# Shaping a minibinder for a HicA-like toxin

The target is the HicA-like toxin of a HicAB toxin-antitoxin system from Actinomycetes: MNKDLKKLVNELEAQGFEVSVGKKNSHPIVRKDGVRVATLASTPSDSRSWKNGIAALRRAGFNWPH

The starting binder has 91 residues: MSKKKKLRLLREMLSVINSTIARPGSPKRMERRLDRLKSIGIRLGSLSLKDDAEMALDVLDTGMPTAMADAVDVLFAFRANVLEDIREAEQ

The two are predicted to dock like this:
């Protein structure tokens, strides 16, 4: 798992989100209260997929500065 | 890659996404459609679109009661990205 992605996952878990990793392609799947709220890109090198994932997490109540 | 070939691949991808959202079918049929989308993303040389297909595959592979619905939800976001890339390629 990419270093930046690992930091994001650790912070998600600290804020009470549930994170599992896809078995085929290792994409993190994020849930809150049993409901999938986001699926994350494998690396932040694709800024569109990363920004979309962060936006979805923020809509679900995740606090992520910048 | 030529602009014409890129647009042809993007429009093929869009067509597959639209048909899959409209008629998801079985999980096995959905998996085949998503694998095709991943292949098109690779042929485009697009890590972003390849990732979109892979995200849908991972959600489907959870096997949860919501797996099919969740995969369709990812496809809606995927489609928006394909439409953006089509617009950019047409400029």
């Amino acid at each position: 798992m990419n270093k930046d992605l690992k930091k994001l996952v650790n912070e998600l878990e600290a804020q009470g989100f549930e994170v599992s990793v896809g078995k085929k392609n290792s994409h993190p799947i994020v849930r809150k209260d049993g409901v999938r709220v986001a699926t994350l890109a494998s690396t932040p090198s694709d800024s569109r997929s990363w920004k979309n994932g962060i936006a979805a997490l923020r809509r679900a109540g995740f606090n992520w500065p910048h | 890659m030529s602009k014409k070939k890129k647009l042809r691949l993007l429009r093929e991808m869009l067509s597959v996404i639209n048909s899959t959202i409209a008629r998801p079918g079985s999980p096995k049929r959905m998996e085949r459609r998503l694998d095709r989308l991943k292949s098109i993303g690779i042929r485009l040389g697009s890590l972003s679109l390849k990732d979109d297909a892979e995200m849908a595959l991972d959600v489907l592979d959870t096997g949860m009661p919501t797996a099919m619905a969740d995969a369709v939800d990812v496809l809606f976001a995927f489609r928006a990205n394909v439409l953006e890339d089509i617009r950019e390629a047409e400029q």

Binder helix 3 lies across target strand residues H27, I29 and T39, between loops carrying K24 and D46. Binder helix 4 faces target R36 and R48.

All structures and outcomes here come from computer models, with nothing measured. Each design modifies the best one so far, called the baseline.

## 1. D61N

Binder D61, in helix 3, rests against target K24. What happens when asparagine keeps its shape but removes its charge?

Prediction: The replacement is predicted to diminish binding. N61 has no lasting target contact, and binder E54 loses target H27. The acid may attract K24 even without a salt bridge. D61 stays.

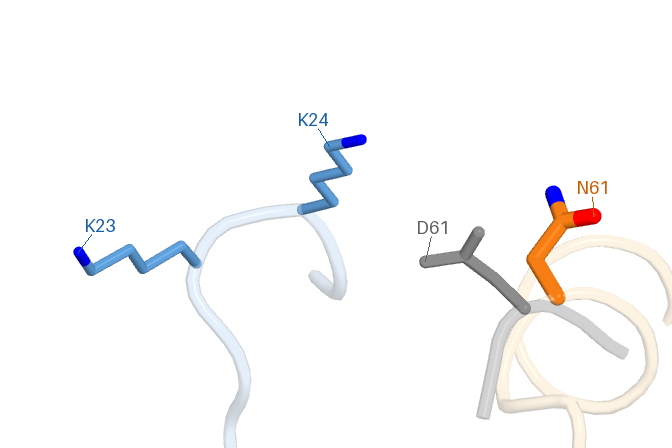
D61N near target K23 and K24, with the old side chain gray, the new one orange and target residues blue. Only one of the repeated predictions is pictured each time, with dashes for its possible hydrogen bonds; the discussion ignores those that don't recur across predictions.

## 2. K38E

Binder K38, in helix 2, only grazes target N25. What does reversing its charge do?

Prediction: Predicted binding is weaker, so K38 remains. E38 finds no steady partner, and binder E54 again loses target H27, suggesting an indirect effect.

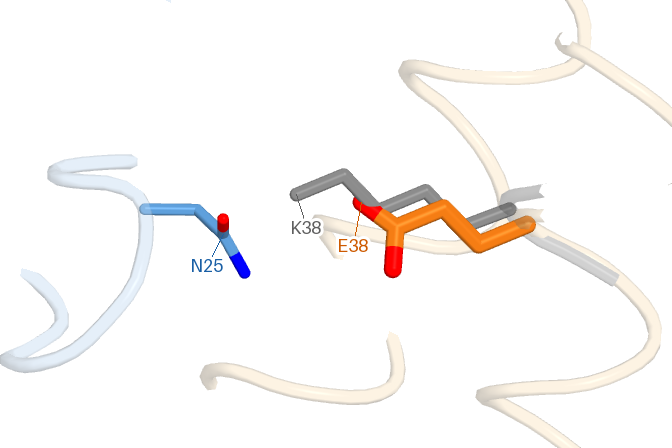
K38E beside target N25.

## 3. D70L

Binder D70, in helix 4, lies against target R36 and forms a salt bridge with it. How does hydrophobic leucine fare here?

Prediction: This design is far inferior by the score and is set aside. The model cannot place the binder reliably, so new contacts are unknown. Losing an acid beside arginine is a plausible cause.

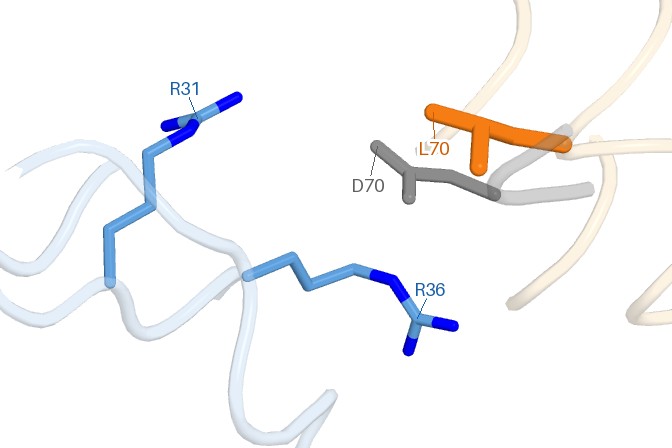
D70L with target R31 and R36.

## 4. M13A

Binder M13, in helix 1, makes no consistent target contact. Does shortening it to alanine matter?

Prediction: M13A is predicted to improve binding and enters the baseline. A13 also stays off the target, while binder S48 loses its contacts with target D46. The contacts do not explain the gain.

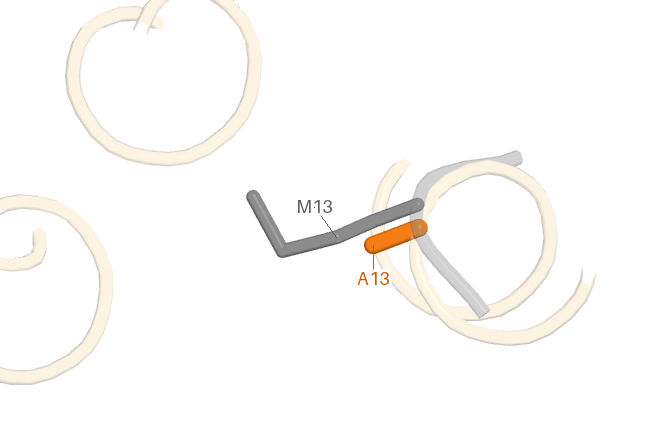
M13A, with no target residue near enough to draw.

## 5. D52K and A77E

Binder D52, in helix 3, brushes target S49, while A77, in helix 4, has no regular target partner. What follows from placing lysine at 52 and glutamate at 77?

Prediction: The pair is predicted to boost binding, and both replacements are kept. K52 still only brushes S49, but E77 takes over the salt bridging of target R36 from binder D70 and D73. Binder L47 and D51 now touch target D46. E77 may be better placed to meet R36, though neither replacement is tested alone.

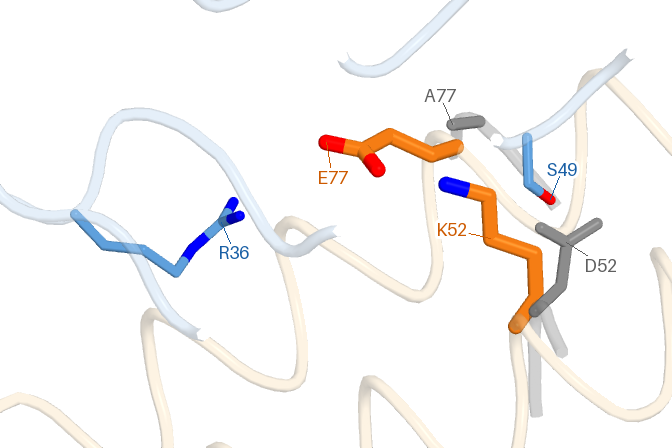
D52K and A77E with target R36 and S49.

## 6. D51N and D58Y

In helix 3, binder D51 touches target H27 and the similarly charged D46. Binder D58 nestles against target G22 and N25, hydrogen bonding to N25 and the backbone from K24 through H27. What if they become asparagine and tyrosine, respectively?

Prediction: Predicted binding is much weaker, and the baseline stands. N51 hydrogen bonds to D46. Y58 lies against target S26, H27 and I29, but the backbone hydrogen bonds vanish. That loss is a likely cause, although this design cannot separate the replacements.

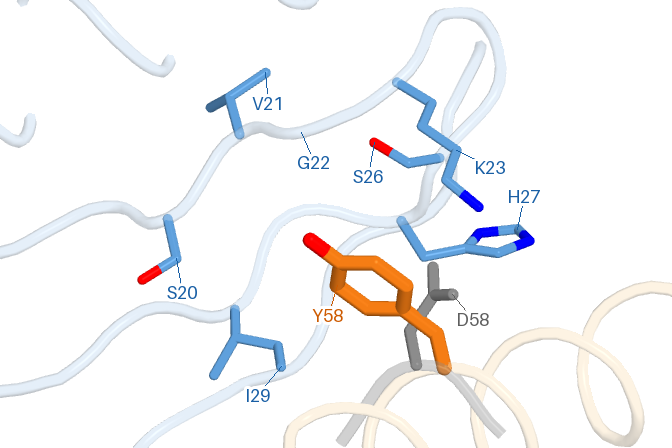
D58Y among target G22, S26, H27, I29 and their neighbors.

## 7. M55T and D70W

Binder M55, in helix 3, fits against target H27, T39, L40 and A41. In this baseline, binder D70 touches target R36 and forms a salt bridge with R31. How do a short threonine at 55 and a bulky tryptophan at 70 compare?

Prediction: By the model, this design is far less likely to bind, and neither replacement is kept. No dependable bound arrangement emerges. Lost packing, lost charge or added bulk could each contribute.

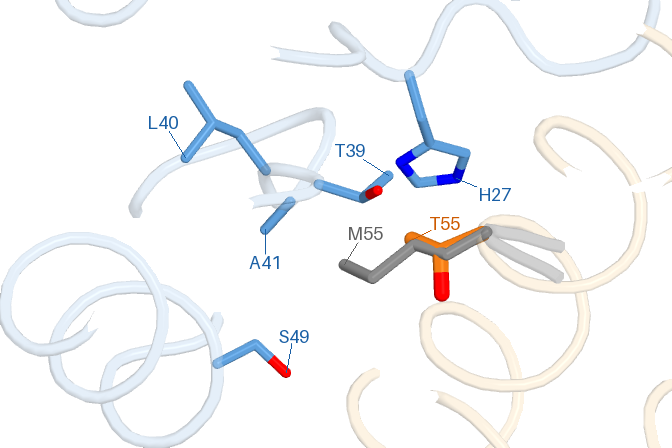
M55T with target H27, T39, L40, A41 and S49.

## 8. S48G

Binder S48, in helix 3, hydrogen bonds to target R48. What does glycine do in its place?

Prediction: It is predicted to impair binding greatly, so serine stays. G48 merely skims target S49, and binder L47 and D51 no longer rest on target D46. Besides losing the hydrogen bond, flexible glycine may loosen this part of the helix.

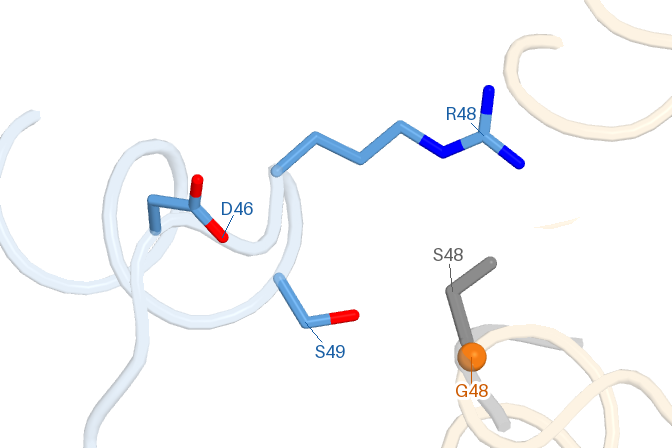
S48G near target D46, R48 and S49.

## 9. L57I and E77S

Binder L57, in helix 3, scarcely reaches target N25, while binder E77 pairs with target R36. What comes of isoleucine at 57 and serine at 77?

Prediction: The design is inferior by the score and is dropped. I57 leans on target K24, while S77 loses the salt bridge and just grazes target N52. Binder D70 resumes bridging to R36, but D58 loses its hydrogen bond to the K24 backbone. Either replacement could be responsible.

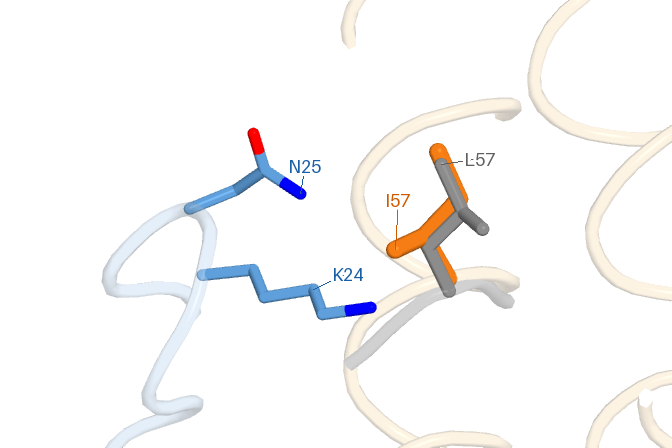
L57I beside target K24 and N25.

## 10. D51N

Binder D51 still touches target H27 and D46. What does asparagine do on its own, with binder D58 in place?

Prediction: Predicted binding is stronger, and D51N joins the baseline. N51 keeps the H27 contact and hydrogen bonds to D46, probably turning repulsion between acids into a favorable pairing. This points to D58Y as the liability in design 6.

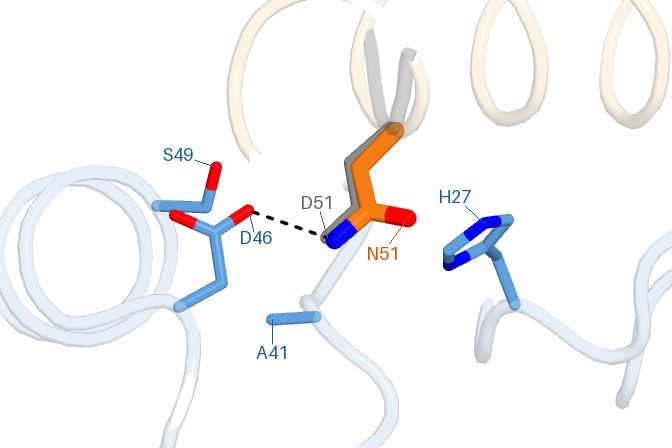
D51N with target H27, A41, D46 and S49.

## 11. D58S

Binder D58 hydrogen bonds to the target backbone from K24 through H27. How does serine, smaller but still polar, serve here?

Prediction: Serine is predicted to diminish binding, so aspartate remains. S58 makes only glancing contact with target N25, H27 and I29, and binder E54 loses N25. A short hydroxyl side chain seems unable to replace a carboxylate that accepts hydrogen bonds from several directions.

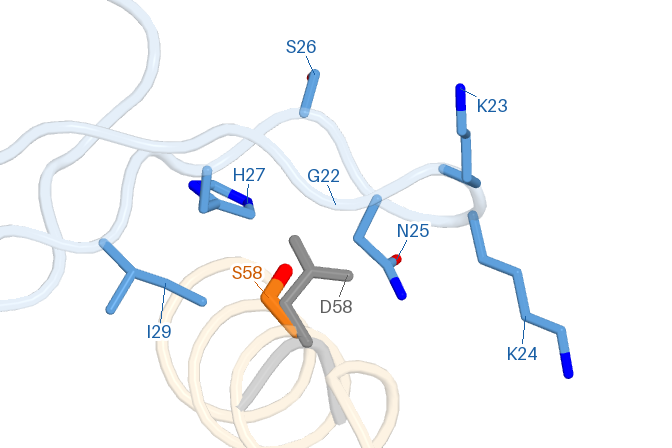
D58S with target G22 through H27, and I29.

## 12. L47Y

Binder L47, in helix 3, sits against target D46. What changes with a larger, aromatic tyrosine?

Prediction: The model makes this design less likely to bind, and L47 is retained. Y47 hardly meets D46, and binder M55 loses target L40. The ring may fit this edge less snugly.

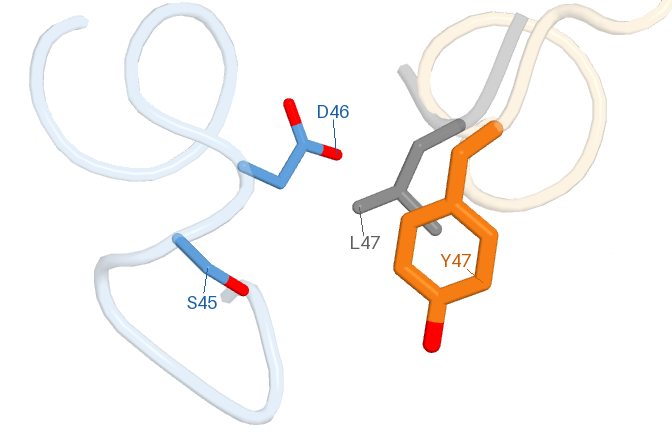
L47Y near target S45 and D46.

## 13. D85E

Binder D85, in helix 4, forms a salt bridge with target R48. Does it matter if glutamate carries the same charge one carbon farther out?

Prediction: Predicted binding is far weaker, so D85 stays. E85 keeps the bridge and binder E88 adds another, but R48 loses its hydrogen bonds to binder S48 and N81 and its bridge to E84. The extra length may draw the arginine away from those partners.

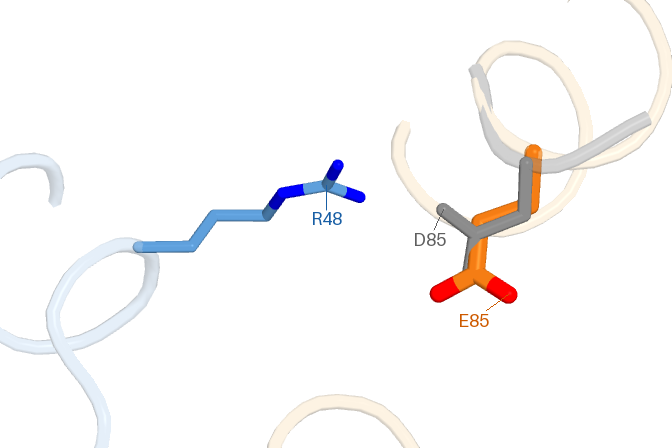
D85E facing target R48.

## 14. E31P

Binder E31, in helix 2, makes a salt bridge with target K24. What is the effect of rigid, uncharged proline?

Prediction: Predicted binding is about the same, and the baseline keeps E31. P31 has no persistent target contact, suggesting that this bridge contributes little.

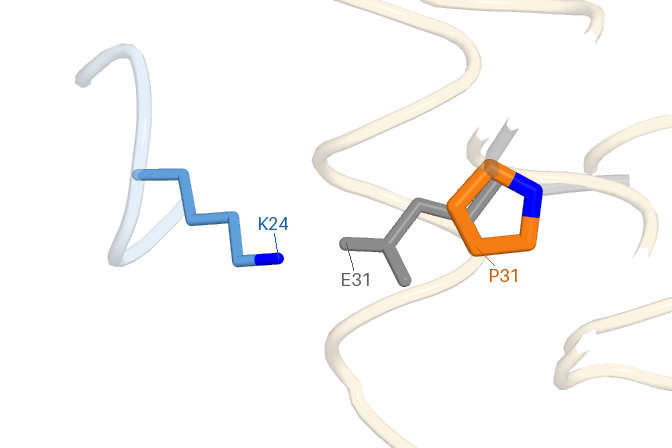
E31P near target K24.

## 15. L57Q

Binder L57 lightly touches target N25. What happens with glutamine, which offers a polar amide?

Prediction: The two designs are roughly level by the score, so L57 remains. Q57 hydrogen bonds to N25, while binder D61 loses target K24. The gain and loss may cancel.

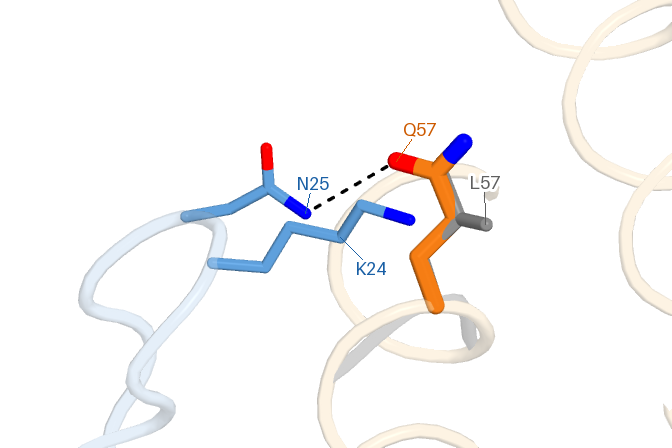
L57Q with target K24 and N25.

## 16. K38H

Binder K38 sits at the fringe of the interface, by target N25. How does histidine compare?

Prediction: Predicted binding is essentially unchanged, and K38 stays. H38 has no steady target contact. Since largely neutral histidine is tolerated, design 2 may reflect the added acid more than the missing lysine.

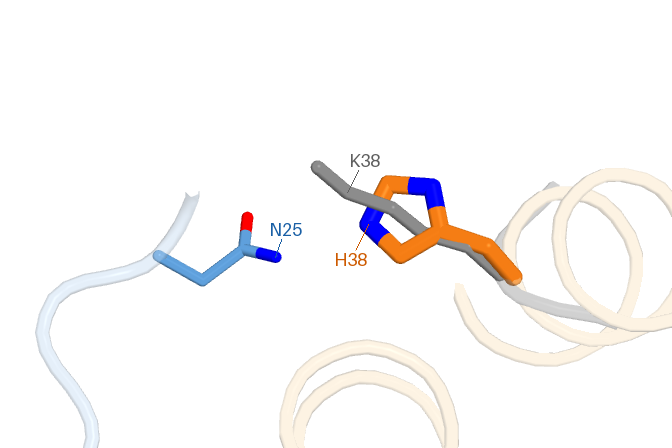
K38H beside target N25.

## 17. D58H

Binder D58 engages the target backbone around N25. Histidine can both pack and hydrogen bond, so how does it fare?

Prediction: It is predicted to impair binding severely and is not kept. H58 rests on target H27 and I29 without the backbone hydrogen bonds. Binder E31 also loses target K24, and binder E54 loses N25. As with tyrosine, a bulky ring probably disturbs the surrounding fit.

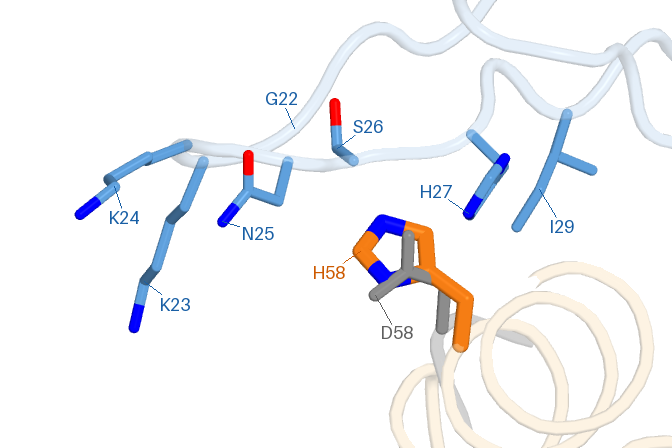
D58H with target G22 through H27, and I29.

## The resulting binder

Design 10 is the best overall, carrying M13A, D51N, D52K and A77E. Its interface is modelled with confidence, and its predicted binding is far stronger than that of the starting binder.

Its sequence is: MSKKKKLRLLREALSVINSTIARPGSPKRMERRLDRLKSIGIRLGSLSLKNKAEMALDVLDTGMPTAMADAVDVLFEFRANVLEDIREAEQ

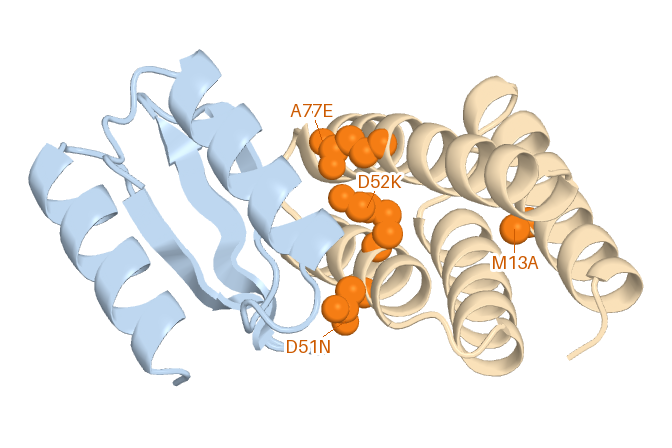
The final complex, with the target pale blue, the binder pale orange and side chains that differ from the start as orange spheres.

## What does this target want?

On binder helix 3, the predictions favor aspartate at 58, facing the target backbone from K24 through H27. Serine fares worse there, and rings far worse. They also favor neutral asparagine at 51 and leucine at 47 beside target D46, serine at 48 for target R48, and an acid at 61 near target K24. Binder M55 supplies central packing, though its contribution is never isolated.

On helix 4, the predictions favor well-placed acids facing the target's arginines: D70 and probably E77 by R36, and D85, alongside N81 and E84, by R48. Away from the interface, alanine is preferred to methionine at 13, for reasons unknown.

The predictions argue against glycine at 48, tyrosine at 47, glutamate at 38, hydrophobic side chains at 70, and even a slightly longer acid at 85. Against this target, a matching charge appears to work best when its length and position also preserve the neighboring hydrogen bonds.